# Reading a minibinder interface on acylphosphatase

An arginine stands out on this face of acylphosphatase from Acaryochloris marina, presenting its positive charge from a helix just beyond a glycine-containing loop. A 93-residue minibinder was modelled against this site and mutated in successive rounds, each starting from the best design so far, called the template. All structures and outcomes here were predicted computationally, and none was tested by experiment.

Target sequence: MMPNIICLKAVISGKVQGVGYRYSTRAKAQSLGLVGWVRNLPDGRVEAMAEGERTQVDKLIEWFKQGPPAAEVSKVDVDEESLGEFRAFEILR

Starting binder sequence: MRRRLRRAVERFMAKVEDATPEEIIDYAMEFLSNGFQRLTSASKRDPRKFDLLWEAQEEIDDIIDEYFEYGLDPYDVLDRIARRLRRLLRELA

Computed backbone of the complex, before any changes:
Amino acid sequence: MMPNIICLKAVISGKVQGVGYRYSTRAKAQSLGLVGWVRNLPDGRVEAMAEGERTQVDKLIEWFKQGPPAAEVSKVDVDEESLGEFRAFEILR
Amino acid sequence: MRRRLRRAVERFMAKVEDATPEEIIDYAMEFLSNGFQRLTSASKRDPRKFDLLWEAQEEIDDIIDEYFEYGLDPYDVLDRIARRLRRLLRELA
């Protein structure tokens, strides 16, 4: 049986900075066993890279549509990426 | 920009003056995601001002993340945010 490990990049638009999105993303990703990172973009969006089992990555992507309670997400853009050398899920600053 | 920031800071400080601890965090997130981010975005064509506003925004967002991660005292969070905003006002002078 082959592991179905994928890496997705998400760019999240809306009222998504200053609302605990980075912390909540790391907490959710850790609970799903995912590695990667999340950061704020200077244009107001949030960018994340999530790597792990396809089903778990898909759960994180679905959660991005909601985000933490204070967030107002308008759009989630997703692209597949090559696997990385991540060891944990980090907040990048 | 400095005048717009000062007015936004004054409105925020007035809202938190009689706020409960939980309301302080909610008002800080609203200030950062609604008021402050618009100022950062509006400064895009002035690289010096943009860098100053973006750095302050990132540092305040870090304080909010630390609140959620470590359970900080909301009054300490408010004090740290207020001090950072006063420093930014001096930097924009």

At the start, the target's R22 formed salt bridges with E58, D61, D62 and D65 on the binder's third helix. That helix also laid F50 against target P42, and F68 against target G20 and Y23. From the binder's second helix, M29, L32 and S33 reached the target around K15, G18, V19 and A70.

## Round 1: W54→H/D61→Q

Predicted affinity was much lower with W54→H/D61→Q, both on the third helix. The binder's W54 had covered target Q17, N40, L41 and P42, while its D61 had paired with target R22 and hydrogen-bonded to N40 and the G18 backbone. The variant could not be placed reliably. A smaller ring, a lost charge or both may have been responsible.

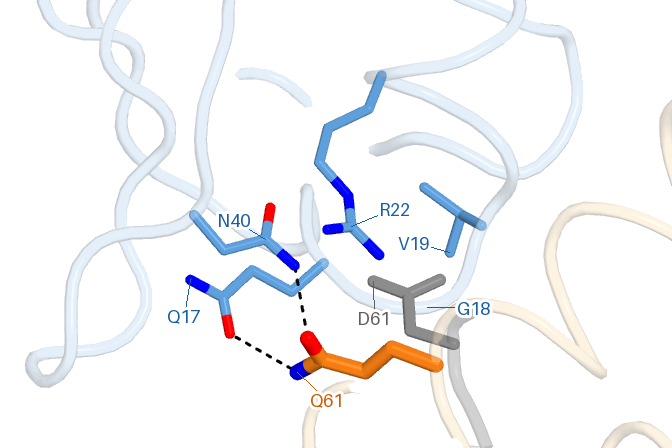
Binder D61→Q is shown with the old side chain gray, the new one orange, and target Q17, G18, V19, R22 and N40 blue. Each close-up shows one of several predicted models, with close polar atoms joined by dashes; a bond that most other predictions lack is treated as absent in the text.

## Round 2: F36→V/E69→A

The calculation strongly disfavored F36→V/E69→A. Binder position 36, on the second helix, made no lasting target contact in either form. On the third helix, A69 still touched target Y23 but could not keep the glutamate's salt bridge to target R26, a possible cost. Elsewhere, binder S33 left target K15, while binder Q37 and D65 gained contacts with target Q17 and G20, respectively.

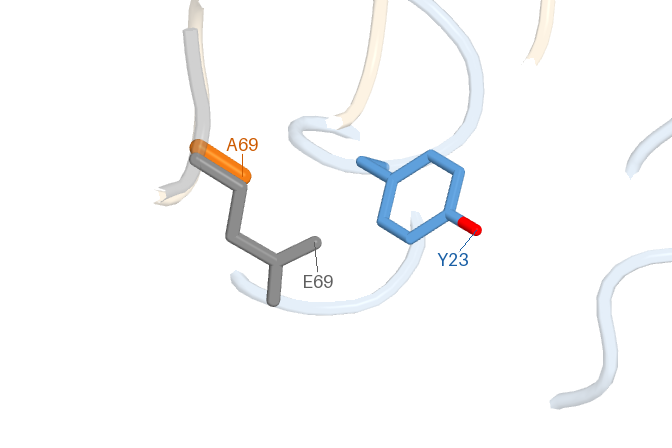
Binder E69→A appears beside target Y23, with the old binder laid onto the new pose.

## Round 3: E58→L/D61→S

E58→L/D61→S was predicted to strengthen binding and became the template. Both third-helix acids had paired with target R22 and hydrogen-bonded to N40. Now binder L58 rested against target N40 and R93, and the small S61 only grazed the site. Binder Q37 gained hydrogen bonds to the target's P42 and D43 backbone, binder L32 moved from target G18 to Q17, and binder M29 left target V19 and A70. Thinning the cluster of acids may have eased repulsion among them.

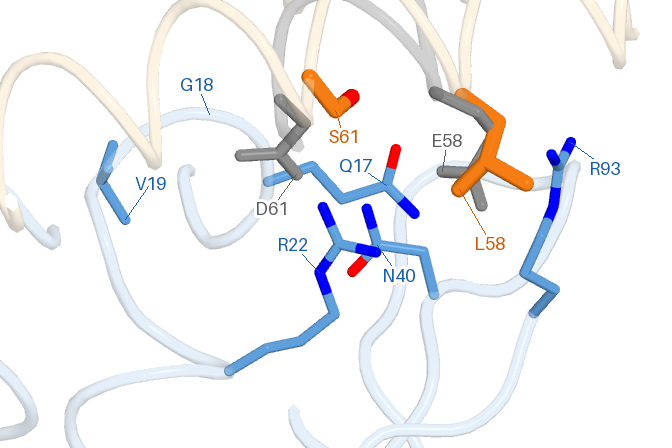
Binder E58→L/D61→S is shown among target Q17, G18, R22, N40 and R93.

## Round 4: L39→V/T40→V

With L39→V/T40→V on the second helix, predicted affinity was far lower. Binder position 39 still had no stable target contact, and position 40 still only brushed target P42. However, binder Q37 lost its hold on target D43 and G44, and binder Q57 lost its hydrogen bond to the target's P42 backbone. The effect may have been indirect, through altered helix packing.

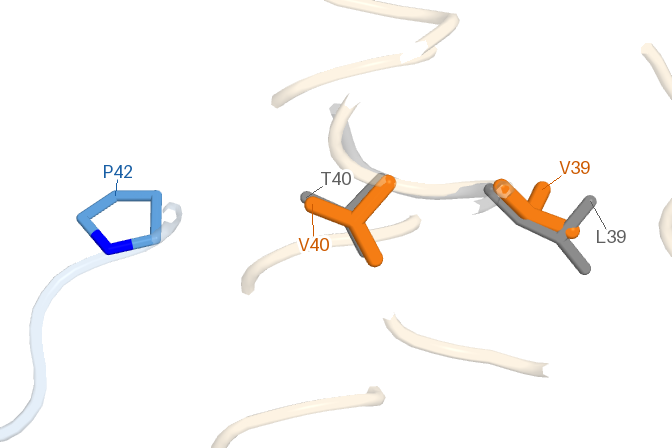
Binder L39→V/T40→V is drawn near target P42.

## Round 5: Q37→L/D65→W

Q37→L/D65→W was predicted to weaken binding greatly, and no dependable complex emerged. Binder D65 had accepted hydrogen bonds from the target's V19 and G20 backbone while pairing with R22. A bulky, neutral tryptophan can do neither, and leucine cannot reproduce the hydrogen bonds of binder Q37, so either mutation could have contributed.

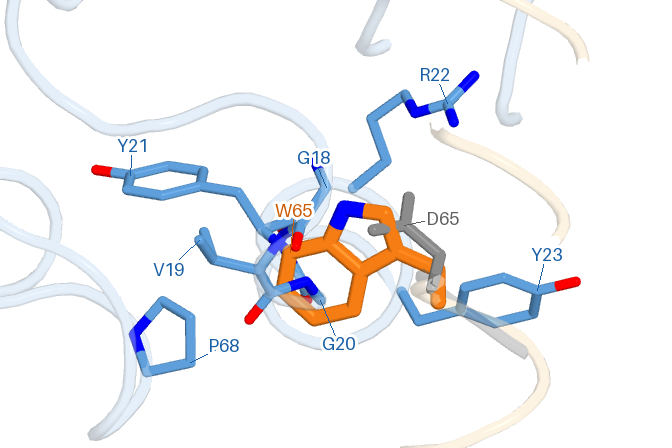
Binder D65→W is laid onto the earlier pose, beside target residues G18 through Y23.

## Round 6: Q37→K/Y70→L

Q37→K/Y70→L was heavily disfavored by the calculation. Binder K37 gave up the target's P42–G44 segment and merely skimmed K15, while L70, on the binder's third helix, traded target Y23 for a faint contact with R93. The binder shifted, and its L32, F50 and W54 lost target Q17, P42 and N40, respectively, though other contacts formed. One or both original residues probably helped set its orientation.

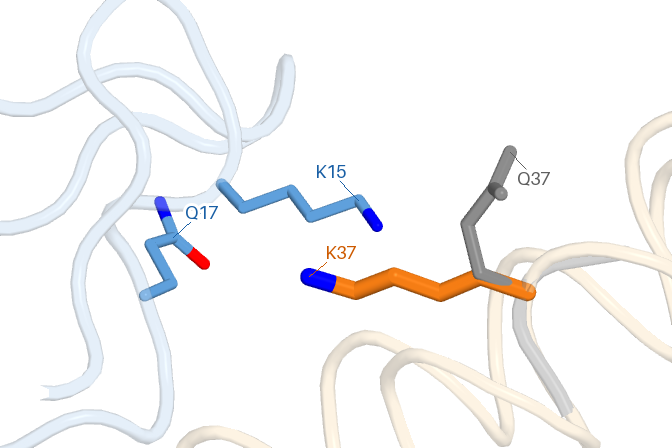
Binder Q37→K appears with target K15 and Q17, with the old binder superimposed on the new pose.

## Round 7: E55→L/E69→Y

Predicted affinity was lower for E55→L/E69→Y, both on the third helix. Binder E55 had formed a salt bridge with target R93, whereas leucine found no regular partner. Binder Y69 lay against target Y23 as the glutamate had, and binder Q57 lost its bond to the target's P42 backbone. The added hydrophobic surface apparently did not repay the polar losses.

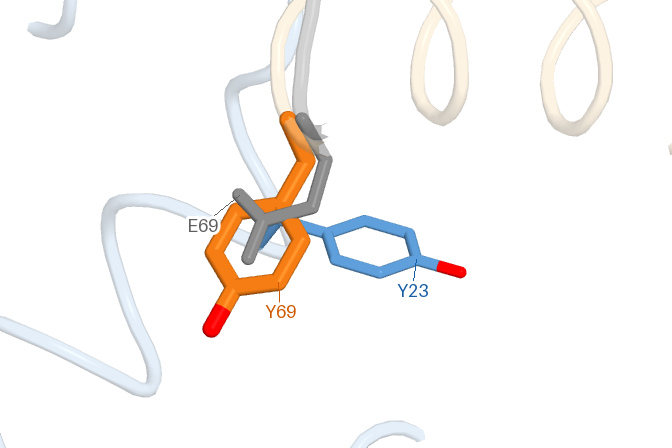
Binder E69→Y is shown next to target Y23.

## Round 8: Q57→R/D65→S

The calculation disfavored Q57→R/D65→S by a wide margin and gave no trustworthy placement. Q57, on the binder's third helix, had hydrogen-bonded to target Q17 and the P42 backbone. Arginine brought length and positive charge toward an already basic site, while serine removed the carboxylate facing target R22. Both were plausible liabilities.

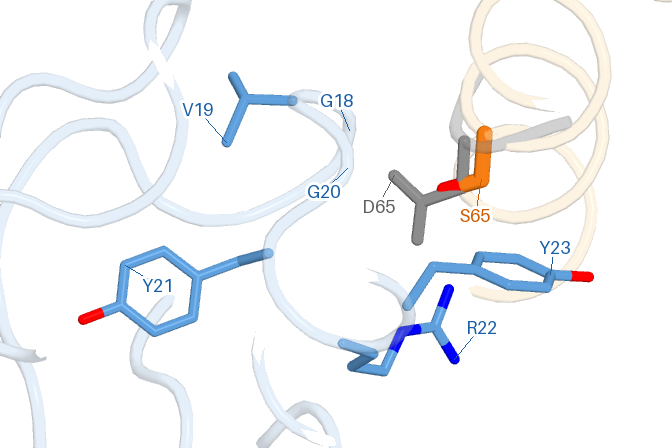
Binder D65→S is overlaid on the earlier pose, with target residues G18 through Y23.

## Round 9: D62→Q/I64→H

D62→Q/I64→H gave a much lower predicted affinity and left the binder's position uncertain. On its third helix, D62 had paired with target R22, and I64 had rested on target G18. Glutamine removed the charge, and histidine put a polar ring where an aliphatic side chain had fitted. Their effects could not be separated.

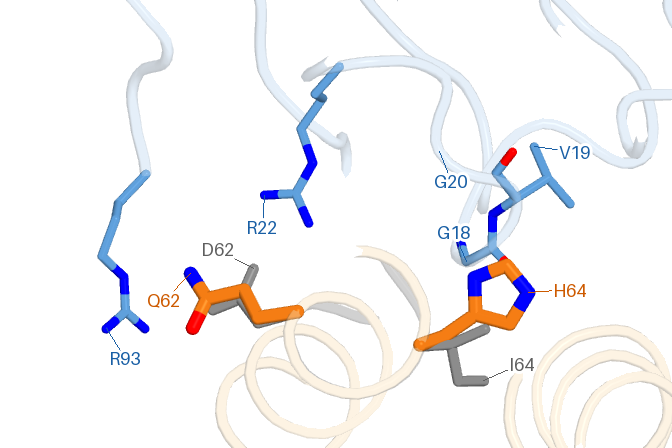
Binder D62→Q/I64→H is laid onto the earlier pose, near target G18, R22 and R93.

## Round 10: D62→N/D65→S

Binding was predicted to weaken sharply with D62→N/D65→S, and no clear binding mode was found. Both binder aspartates had formed salt bridges with target R22. Their replacements could still hydrogen-bond but were neutral, which suggests that polarity alone was not enough beside this arginine.

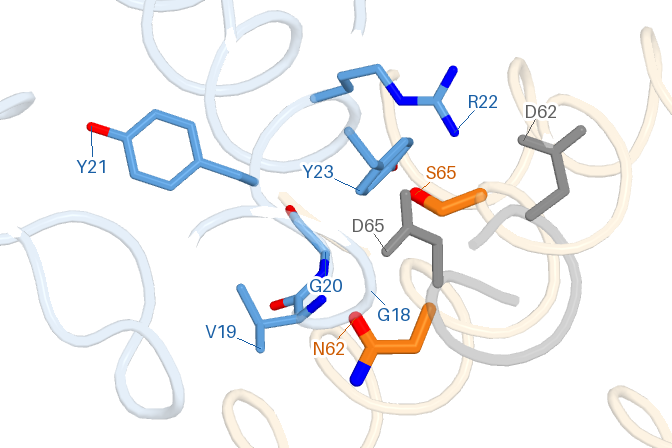
Binder D62→N/D65→S is shown with target residues G18 through Y23.

## Round 11: F36→V/I64→L

The calculation favored F36→V/I64→L, and both mutations passed into the template. Binder L64 lay against target G18 as isoleucine had, and binder position 36 still lacked a lasting target contact, so the contacts did not explain the gain. Leucine's greater helix propensity may have helped. F36→V had also appeared in round 2, which hints that E69→A caused that loss, although the templates differed.

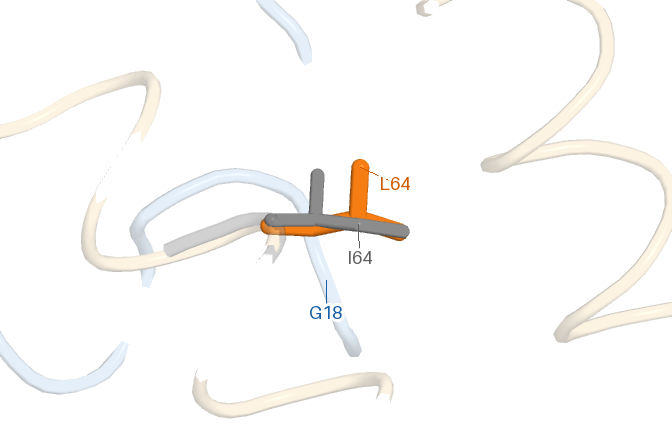
Binder I64→L is drawn beside target G18.

## Round 12: F68→K/E69→L

Predicted affinity was far lower after F68→K/E69→L. Binder F68 had covered target G18, V19 and A70, and lysine kept only V19 and A70. Binder L69 stayed on target Y23, but neighboring Y70 came away from it. New contacts from binder M29 and S61 did not compensate, perhaps because a charged side chain suited the nonpolar patch poorly.

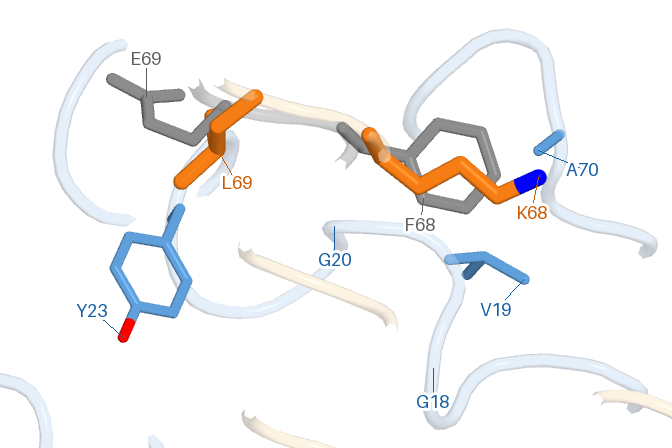
Binder F68→K/E69→L appears among target G18, V19, G20, Y23 and A70.

## Round 13: L58→F/D62→G

L58→F/D62→G was predicted to weaken binding. Binder F58 kept target R93 but lost N40, which gained a hydrogen bond from binder S61. Glycine gave up the salt bridge to target R22 and may also have loosened the helix. The binder still docked, so its D62 was not indispensable for a modelled complex.

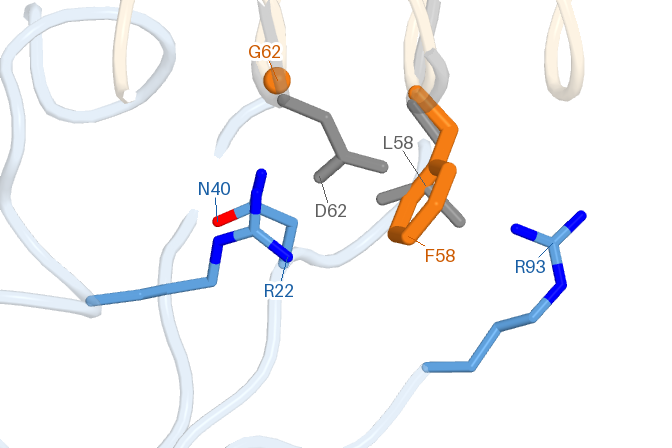
Binder L58→F/D62→G is shown with target R22, N40 and R93.

## Round 14: L32→M/D65→A

L32→M/D65→A was strongly disfavored by the calculation, which could not settle on a pose. Binder L32 had leaned on target Q17, and methionine was a fairly conservative replacement. The likelier cause was alanine, whose methyl group can neither accept hydrogen bonds from the target loop nor pair with target R22.

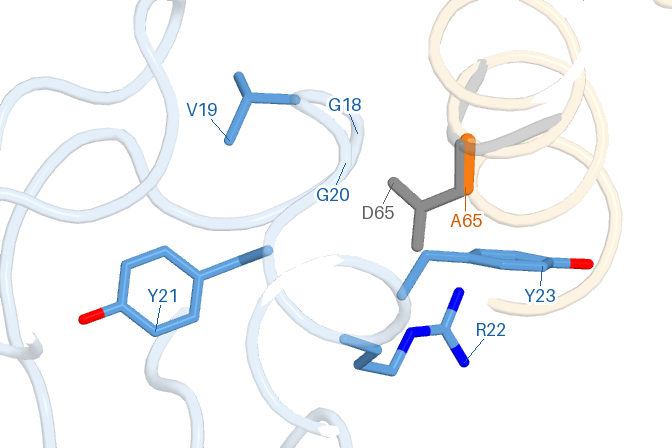
Binder D65→A is superimposed on the earlier pose, alongside target residues G18 through Y23.

## Round 15: D65→Y/F68→V

For D65→Y/F68→V, predicted affinity was much lower, with no convincing docked arrangement. Tyrosine put a large ring where the binder's compact aspartate had met the target backbone. Valine offered less surface than phenylalanine for target G18, V19 and A70. Crowding at one position and underfilling at the other may both have mattered.

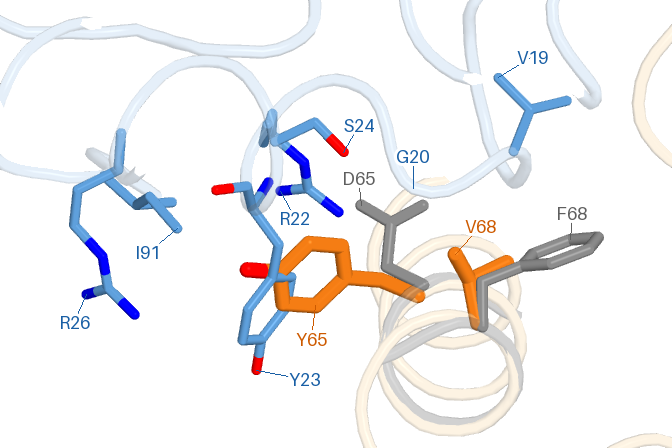
Binder D65→Y/F68→V is laid onto the earlier pose, near target V19, G20, R22 and Y23.

## Round 16: Q57→M/L58→E

Q57→M/L58→E was predicted to weaken binding substantially. Methionine lost the glutamine's hydrogen bonds to target Q17 and P42. Binder E58 regained its salt bridge to target R22 and kept R93, but no longer rested on N40. Binder S61 and D62 added hydrogen bonds, yet binder Q37 released target P42 and D43. Losing the grip on that target loop probably outweighed the gains.

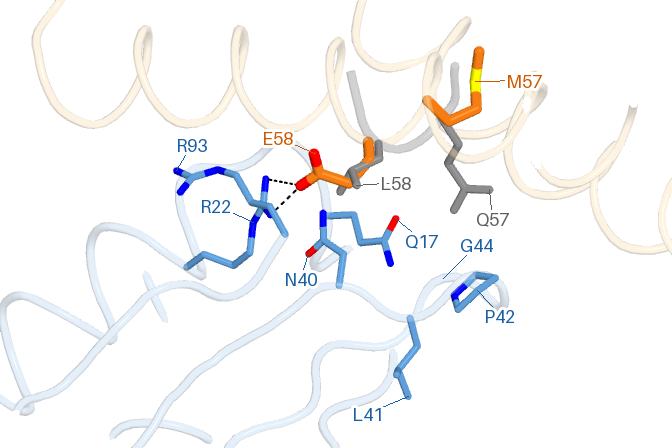
Binder Q57→M/L58→E is drawn with target Q17, R22, N40, P42 and R93.

## The final design and what the predictions favor

The best design carried F36→V/E58→L/D61→S/I64→L, from rounds 3 and 11, and its predicted affinity was far higher than that of the starting binder.

Final binder sequence: MRRRLRRAVERFMAKVEDATPEEIIDYAMEFLSNGVQRLTSASKRDPRKFDLLWEAQLEISDILDEYFEYGLDPYDVLDRIARRLRRLLRELA

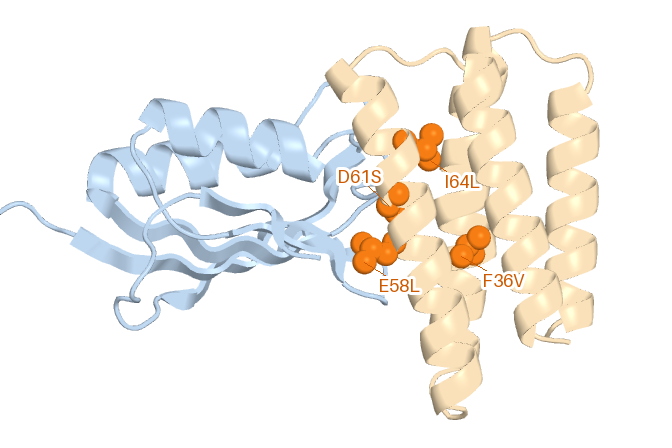
The whole final complex is shown with the target pale blue, the binder pale orange, and side chains that differ from the start as orange spheres.

The predictions most consistently favor an aspartate at binder position 65, meeting both the target's V19–G20 backbone and R22. Every variant that replaced it lacked a reliable pose, though each carried a second mutation. They also favor an acid at binder position 62 for target R22, with leucine at 58 and serine at 61 preferred, as a pair, over further acids.

Around this center, they favor binder glutamines at 37 and 57 to hydrogen-bond to the target's P42–D43 backbone and Q17. Aromatic binder residues supply much of the packing: F50 and W54 around target P42, F68 on target G18, V19 and A70, and Y70 beside E69 on target Y23. Binder leucines at 32 and 64 cover target Q17 and G18.

On this evidence from paired mutations, the changes to avoid are stripping away the acids facing target R22, replacing the binder's backbone-bonding glutamines, and exchanging its interface aromatics for smaller or charged side chains.